Researcher: A phenylalanine on a strand of SecB, the protein-export chaperone of Rhizorhabdus wittichii, marks the site for this 74-residue minibinder.

The target sequence is: MSEETGAADTLTNGEDHLPQVALIAQYVKDLSFENPSAPGIYQAPEQPKIDVQFNIGSQQAGEDVYEVALKIEIKATQGDLTAYAVELVYAGLFGIRNVPEEHLPPFLLAEAPRLLFPFARRVAADAIRDGNFPSLVLEPIDFGALYMQQAEQQTALAESQPAGEA

The starting binder is: RIERESDDIGRLRIEIPFRDEGGILILLALNIYGPSSFSLRDVAEAAREYLASFPLSEEARRDAERQIEEALRQ

A model of the two together, with the target as the first chain:
Amino acid sequence: MSEETGAADTLTNGEDHLPQVALIAQYVKDLSFENPSAPGIYQAPEQPKIDVQFNIGSQQAGEDVYEVALKIEIKATQGDLTAYAVELVYAGLFGIRNVPEEHLPPFLLAEAPRLLFPFARRVAADAIRDGNFPSLVLEPIDFGALYMQQAEQQTALAESQPAGEA
Amino acid sequence: RIERESDDIGRLRIEIPFRDEGGILILLALNIYGPSSFSLRDVAEAAREYLASFPLSEEARRDAERQIEEALRQ
């Protein structure tokens, strides 16, 4: 009967003073979608004009706890008609321990919102699509297709410039 | 707009008109809020990251960078 070769049997509790960041929860705080000119809007001849407001902010929600919020407001118009309007507040609750104050702004302002943006984008895009409108600005990007397109552009540029190869 | 949930103030606003793949005109406004103690360099880097996720034309990206650089001269 052999047991415990404990390679980690002497782990210390030093972690209690190391920087630690965790996403505790993420959630929709507010979502509204209006499609006020349906169904006639689907046959309107005017090209859409889309206004997008993207607001990023944060606030402390408790000791060592911060809420980061992304607010997305989208209004699409065709002529004098409102095609659709979206308001989304998407938030994440972050536990932040042992992070020096000078490092807190880069996290709250850039890192945390970057983690939340893909989810917020999908929520808004889904609402617009379910309203029977295209949502190309906020649709997830097909990185495979984008990569192939960029590779073709790079090849075309290389062929148009003096290169020591074929 | 008045949301008084924190000491945050508007730190950077960038307005960029551009056309998507289908030719639709999109007027994008990016607003980053935070206390005045935040470094404008940190705000500018955040703005660059968010703009990278939009399908901006090369001209629109240069316009955005020009606005960011102007703000950093503060």
């Amino acid at each position: 009967m052999s047991e415990e070769t404990g390679a980690a049997d002497t782990l210390t509790n030093g972690e209690d003073h190391l920087p630690q960041v965790a996403l505790i929860a993420q959630y929709v705080k507010d979502l509204s979608f209006e499609n006020p000119s349906a169904p006639g809007i689907y046959q309107a001849p005017e090209q859409p004009k889309i206004d997008v407001q993207f607001n990023i902010g944060s606030q402390q929600a408790g000791e060592d706890v911060y809420e980061v919020a992304l607010k997305i407001e989208i209004k699409a118009t065709q002529g004098d008609l409102t095609a659709y309007a979206v308001e989304l507040v998407y938030a994440g609750l972050f536990g932040i321990r042992n992070v020096p104050e000078e490092h807190l702004p880069p996290f709250l302002l850039a890192e945390a919102p970057r983690l939340l943006f893909p989810f917020a984008r999908r929520v808004a895009a889904d609402a617009i699509r379910d309203g029977n409108f295209p949502s190309l600005v906020l649709e997830p990007i097909d990185f495979g297709a984008l990569y192939m397109q960029q590779a073709e552009q790079q090849t075309a540029l290389a062929e148009s410039q003096p290169a020591g190869e074929a | 707009r008045i949301e008084r949930e924190s000491d945050d103030i508007g730190r950077l606003r960038i307005e960029i008109p551009f056309r998507d793949e289908g030719g639709i005109l999109i007027l994008l406004a990016l607003n980053i809020y935070g206390p005045s103690s935040f470094s404008l360099r940190d705000v500018a880097e955040a703005a660059r990251e968010y703009l990278a996720s939009f399908p901006l034309s090369e001209e629109a990206r240069r316009d955005a960078e020009r606005q960011i650089e102007e703000a950093l001269r503060q």

How do they meet?

Modeller: The binder's third strand pairs with the target strand carrying that residue, F54, while its first helix rests against target P106, L109 and F117. All structures and outcomes here are computed, with each effect coming from a comparison of predicted interfaces, not from a measurement.

Researcher: What about R to K at position 13 of the binder, with Y to E at position 33?

Modeller: That candidate is far less likely to bind than the start, by the model. Binder R13 hydrogen-bonds to target Q53, and Y33 lies against target N55 and I56. With both swapped, no reliable pose emerges, and the blame cannot be divided.

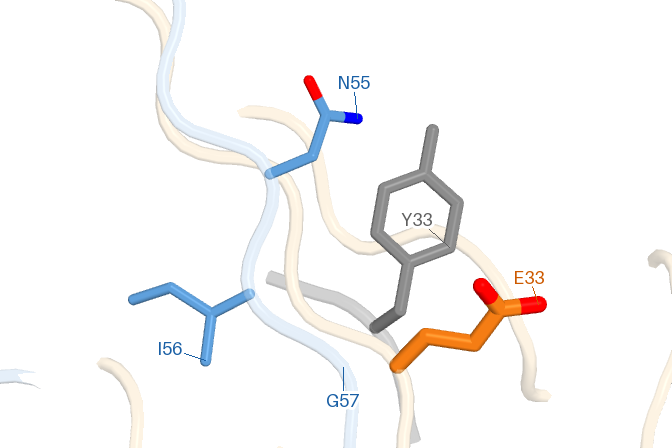
Y to E at position 33, with the old side chain gray, the new one orange, and target N55, I56 and G57 blue. Throughout, dashed lines are the polar contacts of just the one model drawn; only those that persist from model to model count as bonds in the text.

Researcher: And R to K at position 1, with I to M at position 32?

Modeller: Binding is predicted to be far less likely. R1 has no lasting target contact, whereas I32 touches target L109. Flexible methionine may fit there poorly, though the pose is too uncertain to tell.

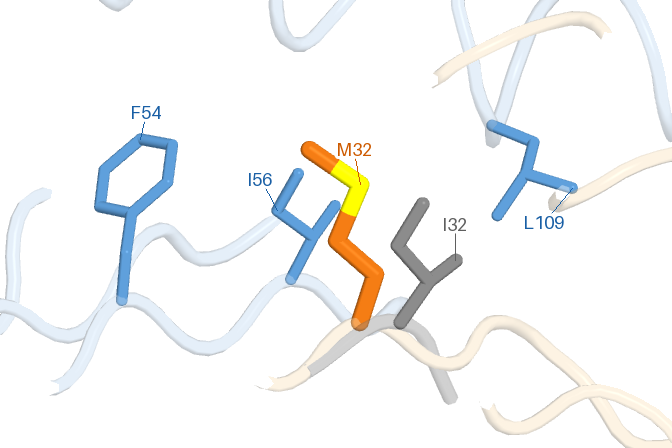
I to M at position 32, overlaid on the earlier pose beside target F54, I56 and L109.

Researcher: E to D at position 3, in the first strand?

Modeller: The model makes it less likely to bind. Neither residue steadily touches the target, yet the binder shifts, losing packing against target V52, P106 and A110. The contacts do not explain why.

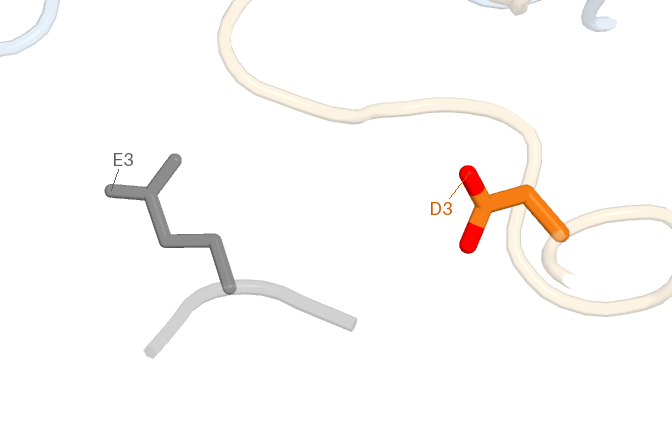
E to D at position 3, with the old binder overlaid on the new pose and no target residue nearby.

Researcher: Take A to G at position 29, N to S at 31, F to W at 38 and Y to L at 50.

Modeller: This is less likely to bind, by the model. The pose shifts, and positions 29 and 31 keep their backbone bonds but lose side-chain contacts with target Q53 and N55. W38 keeps the old partners, while L50 trades target F54, I56 and P113 for F117.

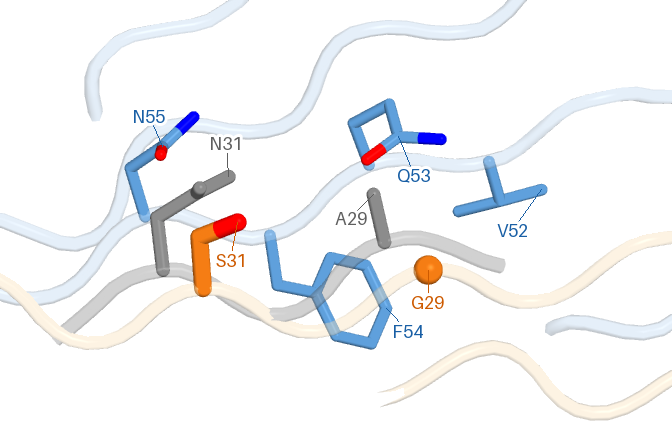
N to S at position 31 and A to G at 29, along target V52 to N55.

Researcher: D to E at position 42, in the first helix?

Modeller: The prediction is that it is far less likely to bind. D42 rests on target P106, and the variant has no dependable pose. The charge is unchanged, so the acid's longer reach may be the trouble.

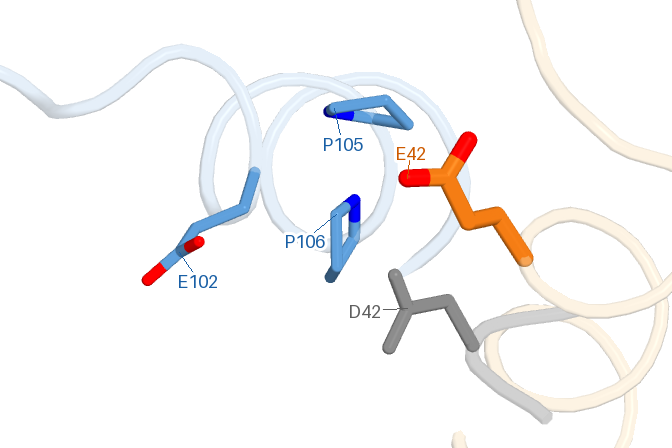
D to E at position 42, near target E102, P105 and P106.

Researcher: I to R at position 24, early in the third strand?

Modeller: Far less likely to bind, says the model, which cannot place it reliably. I24 nestles against target Q47, P48 and I50, a spot that probably suits a compact hydrophobic group better than a long, charged one.

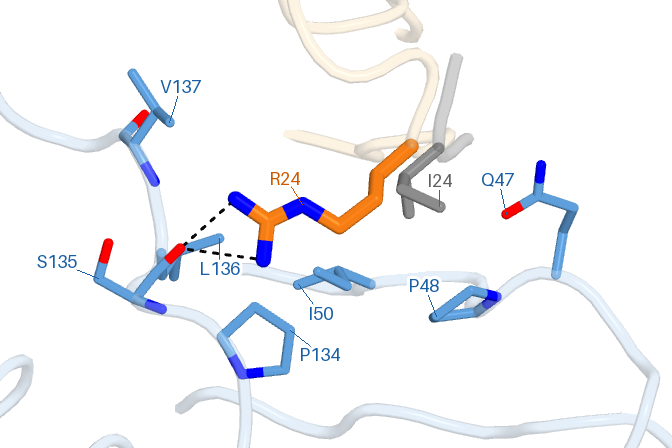
I to R at position 24, among target Q47, P48, I50 and L136.

Researcher: How about L to I at position 27, A to V at 29, L to K at 30 and A to E at 46?

Modeller: Modelled binding becomes far less likely, with no settled pose. L30 contacts target F54, and A46 meets target L109 and A110. Charges are plausibly costly on those nonpolar surfaces, though no swap is isolated.

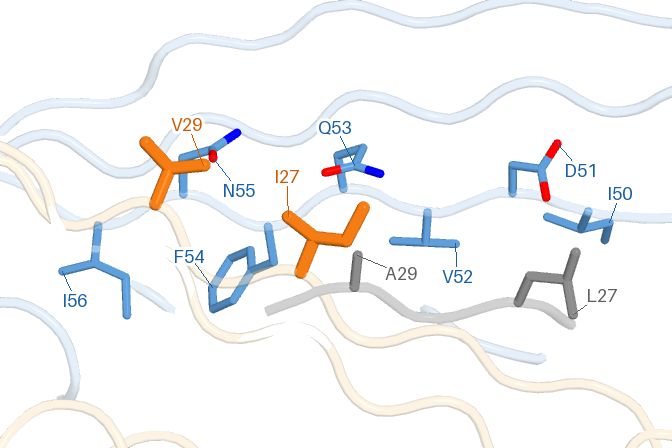
L to I at position 27 and A to V at 29, overlaid on the earlier pose along target I50 to I56.

Researcher: R to Q at position 19, D to E at 20, N to D at 31 and A to S at 46?

Modeller: By the model, this is far less likely to bind, and its placement is uncertain. R19 and D20 only graze the target, so altering N31's hydrogen bond to target N55, or adding a hydroxyl beside target L109, may matter more.

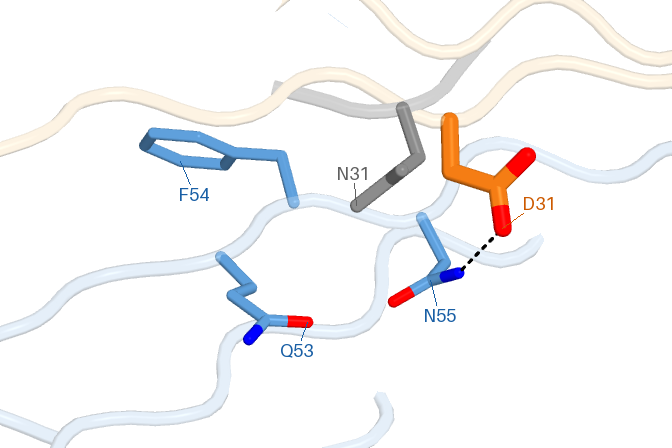
N to D at position 31, opposite target Q53, F54 and N55.

Researcher: D to L at position 20 alone, in the second strand?

Modeller: That leaves it far less likely to bind in the prediction. D20 merely brushes target L136, which does not explain why a credible pose disappears.

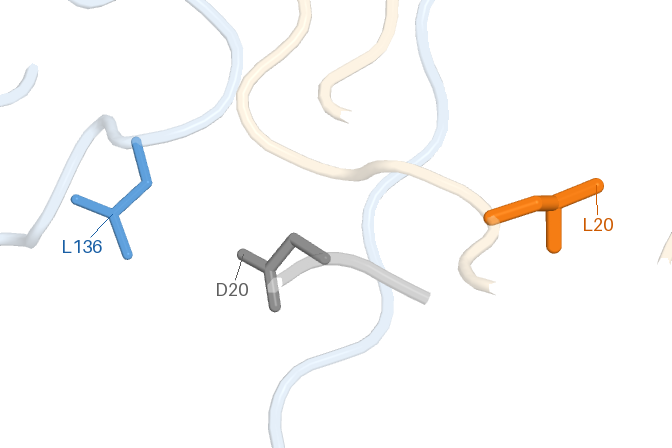
D to L at position 20, overlaid on the earlier pose near target L136.

Researcher: Consider R to G at position 1, L to V at 30, F to L at 38 and V to K at 43.

Modeller: The model rates binding far less likely and finds no firm arrangement. Side chains shrink where L30 meets target F54 and F38 covers target P105 and L109, and a charge arrives near that leucine. Any of these could contribute.

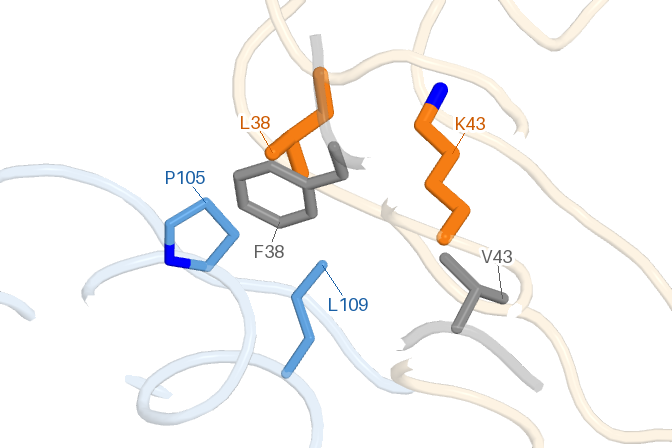
F to L at position 38 and V to K at 43, by target P105 and L109.

Researcher: D to V at position 20, L to G at 28, N to A at 31 and F to V at 38?

Modeller: This candidate is computed to be far less likely to bind, and lacks a trustworthy pose. It trims side chains that meet target V52, N55, P105 and L109, and glycine may also loosen the pairing strand.

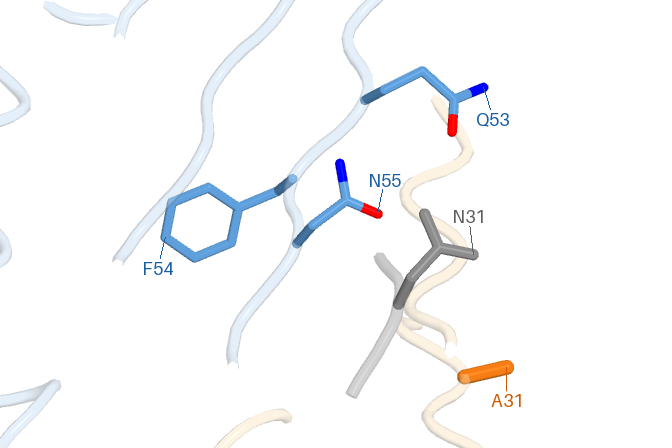
N to A at position 31, overlaid on the earlier pose beside target Q53, F54 and N55.

Researcher: L to S at position 27, with S to P at position 57?

Modeller: It is more likely to bind, by the model, and becomes the best design so far. S27 keeps the backbone bonds to target I50 and V52 but drops leucine's contact with target D51. A small polar group may suit that acidic neighbour, or P57, without steady target contact, may stiffen its loop.

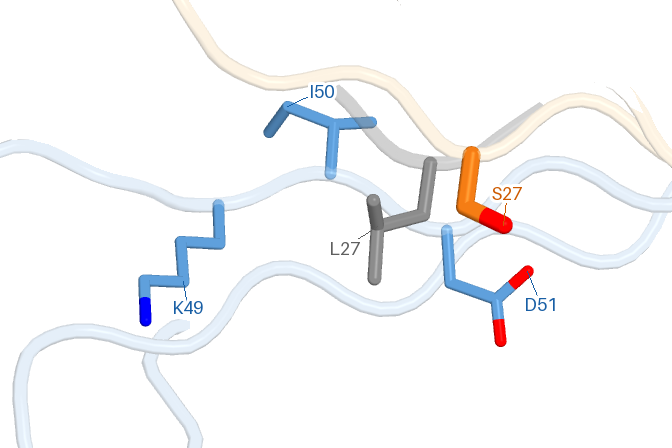
L to S at position 27, beside target K49, I50 and D51.

Researcher: On that design, what about E to L at position 3, L to I at 25, N to G at 31 and S to I at 53?

Modeller: Predicted binding is less likely. G31 loses asparagine's hydrogen bond and packing with target N55, perhaps outweighing I53's new packing against target R114 and F117. I25 keeps the same partners, and L3 only skims target Q60.

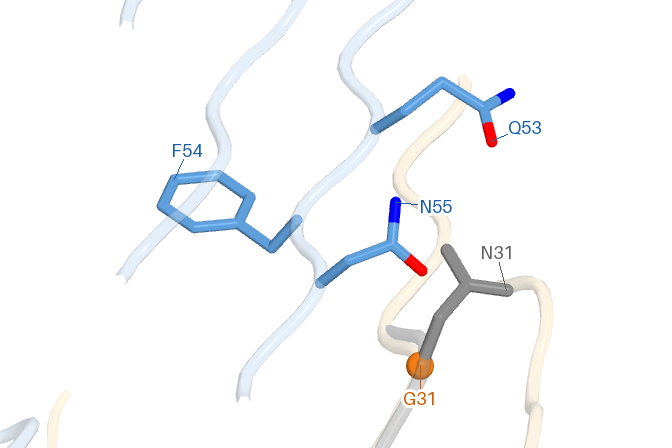
N to G at position 31, facing target Q53, F54 and N55.

Researcher: R to L at position 13 by itself?

Modeller: Less likely to bind, according to the model. Leucine cannot make arginine's hydrogen bond to target Q53, and binder N31 also loses a bond to the backbone of target F54. A polar contact from the second strand seems useful.

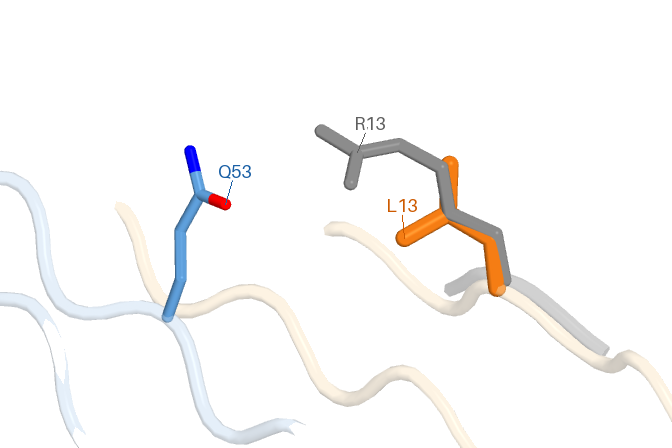
R to L at position 13, near target Q53.

Researcher: Y to F at position 50, in the first helix?

Modeller: The model finds this far more likely to bind, so it is the best design so far. Y50 lies against target I56, P113 and R114, whereas F50 reaches target F54, I56, L70 and F117. Shedding the hydroxyl probably lets the ring settle into that hydrophobic pocket. The gain comes despite R13 losing its bond to target Q53 and L28 leaving target V52.

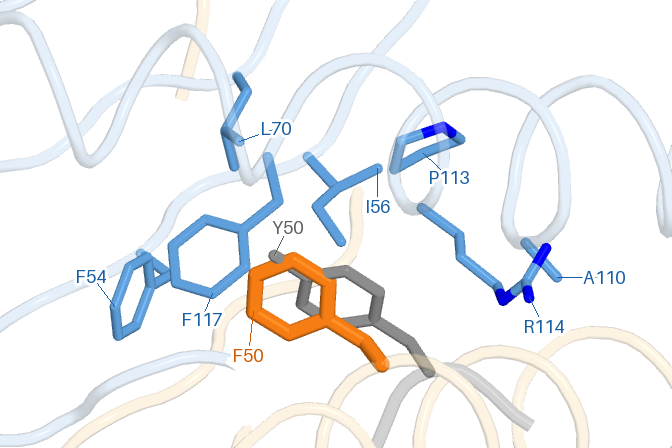
Y to F at position 50, among target F54, I56, L70, P113, R114 and F117.

Researcher: L to E at position 25, G to A at 34, D to I at 42 and S to Q at 53?

Modeller: Together they make binding more likely, by the model, and all four carry forward. A34 adds a contact with target L109, and I42 offers target P105 and P106 a nonpolar partner, which may suit their rings. E25 stays against target K49, and binder Q53 against target F117. No single swap can take the credit.

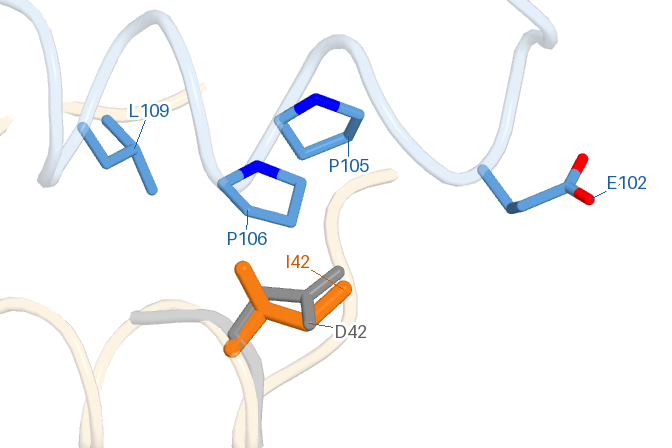
D to I at position 42, by target E102, P105, P106 and L109.

Researcher: A to V at position 46, with Q to S at position 53?

Modeller: Against the best design so far, it is predicted far less likely to bind. V46 still meets target L109 and A110, but S53 hardly reaches target F117, and binder V43 comes off target L109. Valine may crowd the helix, or glutamine's reach may be missed.

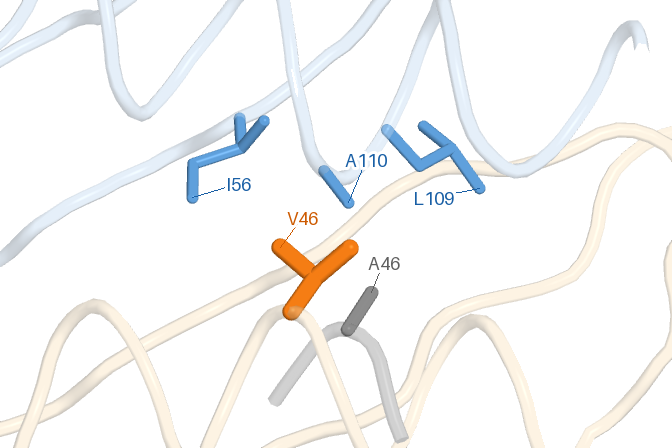
A to V at position 46, beside target I56, L109 and A110.

Researcher: S to A at position 27 and L to F at position 30?

Modeller: Those make it far less likely to bind in the model. A27 preserves the backbone pairing and F30 gains target F54, but binder F50 loses target L70 and I32 loses target I56. The extra ring may push its neighbours out of place.

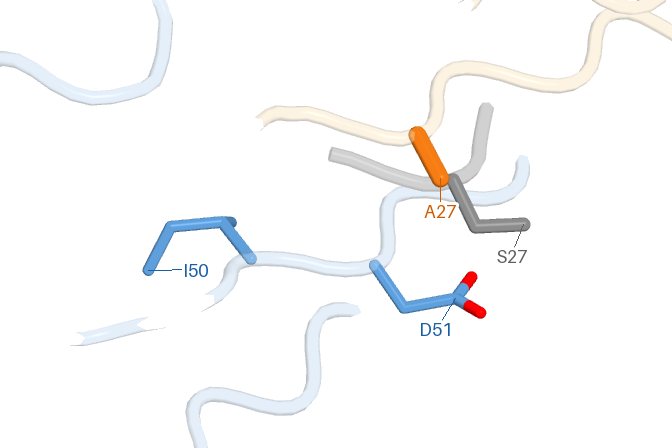
S to A at position 27, next to target I50 and D51.

Researcher: E to D at position 25, S to E at 27, F to G at 38 and F to A at 50?

Modeller: Binding is far less likely, by the model. A50 scarcely reaches the pocket, G38 abandons target P105 and L109, and D25 no longer leans on target K49. E27 also puts a negative charge near target D51. Several of these probably add up.

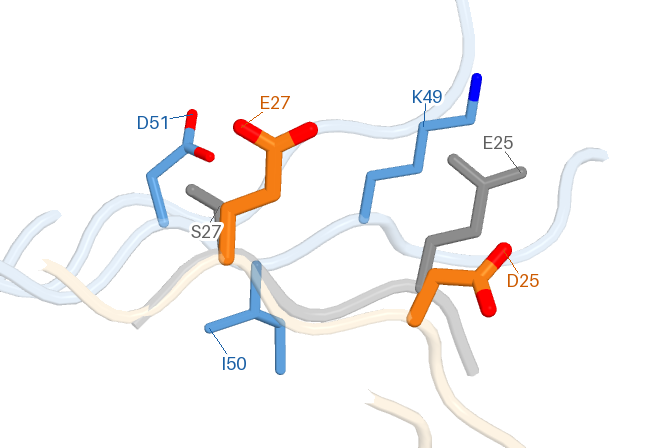
S to E at position 27 and E to D at 25, along target K49, I50 and D51.

Researcher: Which design is best overall?

Modeller: The one carrying E25, S27, A34, I42, F50, Q53 and P57, which is predicted far more likely to bind than the start.

Its sequence is: RIERESDDIGRLRIEIPFRDEGGIEISLALNIYAPSSFSLRIVAEAAREFLAQFPLPEEARRDAERQIEEALRQ

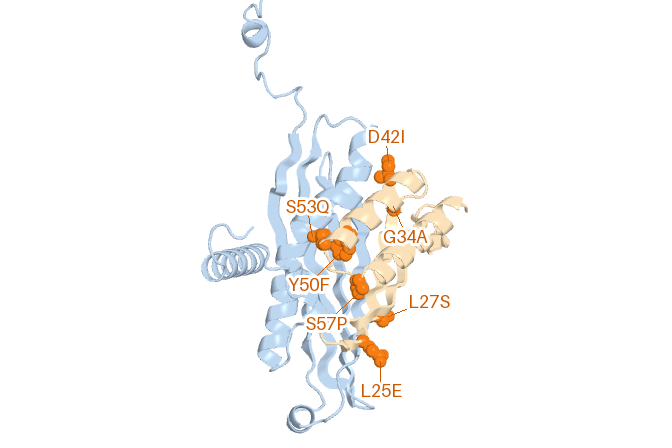
The final complex, with the target pale blue, the binder pale orange and side chains changed from the start as orange spheres.

Researcher: What does this target want from a binder?

Modeller: The predictions favor a strand, binder positions 25 to 33, that pairs its backbone with target I50 to I56. Around it they favor hydrophobic I24, asparagine at 31 for target N55, arginine at 13 for target Q53, and perhaps a small polar residue at 27.

The clearest gain is phenylalanine at binder position 50, in the pocket of target F54, I56, L70 and F117. Nonpolar A34, F38, I42 and A46 cover the target helix from P105 to A110, and binder Q53 reaches target F117, though support for these comes from grouped swaps.

The predictions argue against arginine at 24, glutamate at 42 and, less certainly, charges on the hydrophobic face, an acid at 27 or added bulk at 30 and 46. They also favor keeping binder E3 and D20, so a residue with little target contact is not necessarily free to change.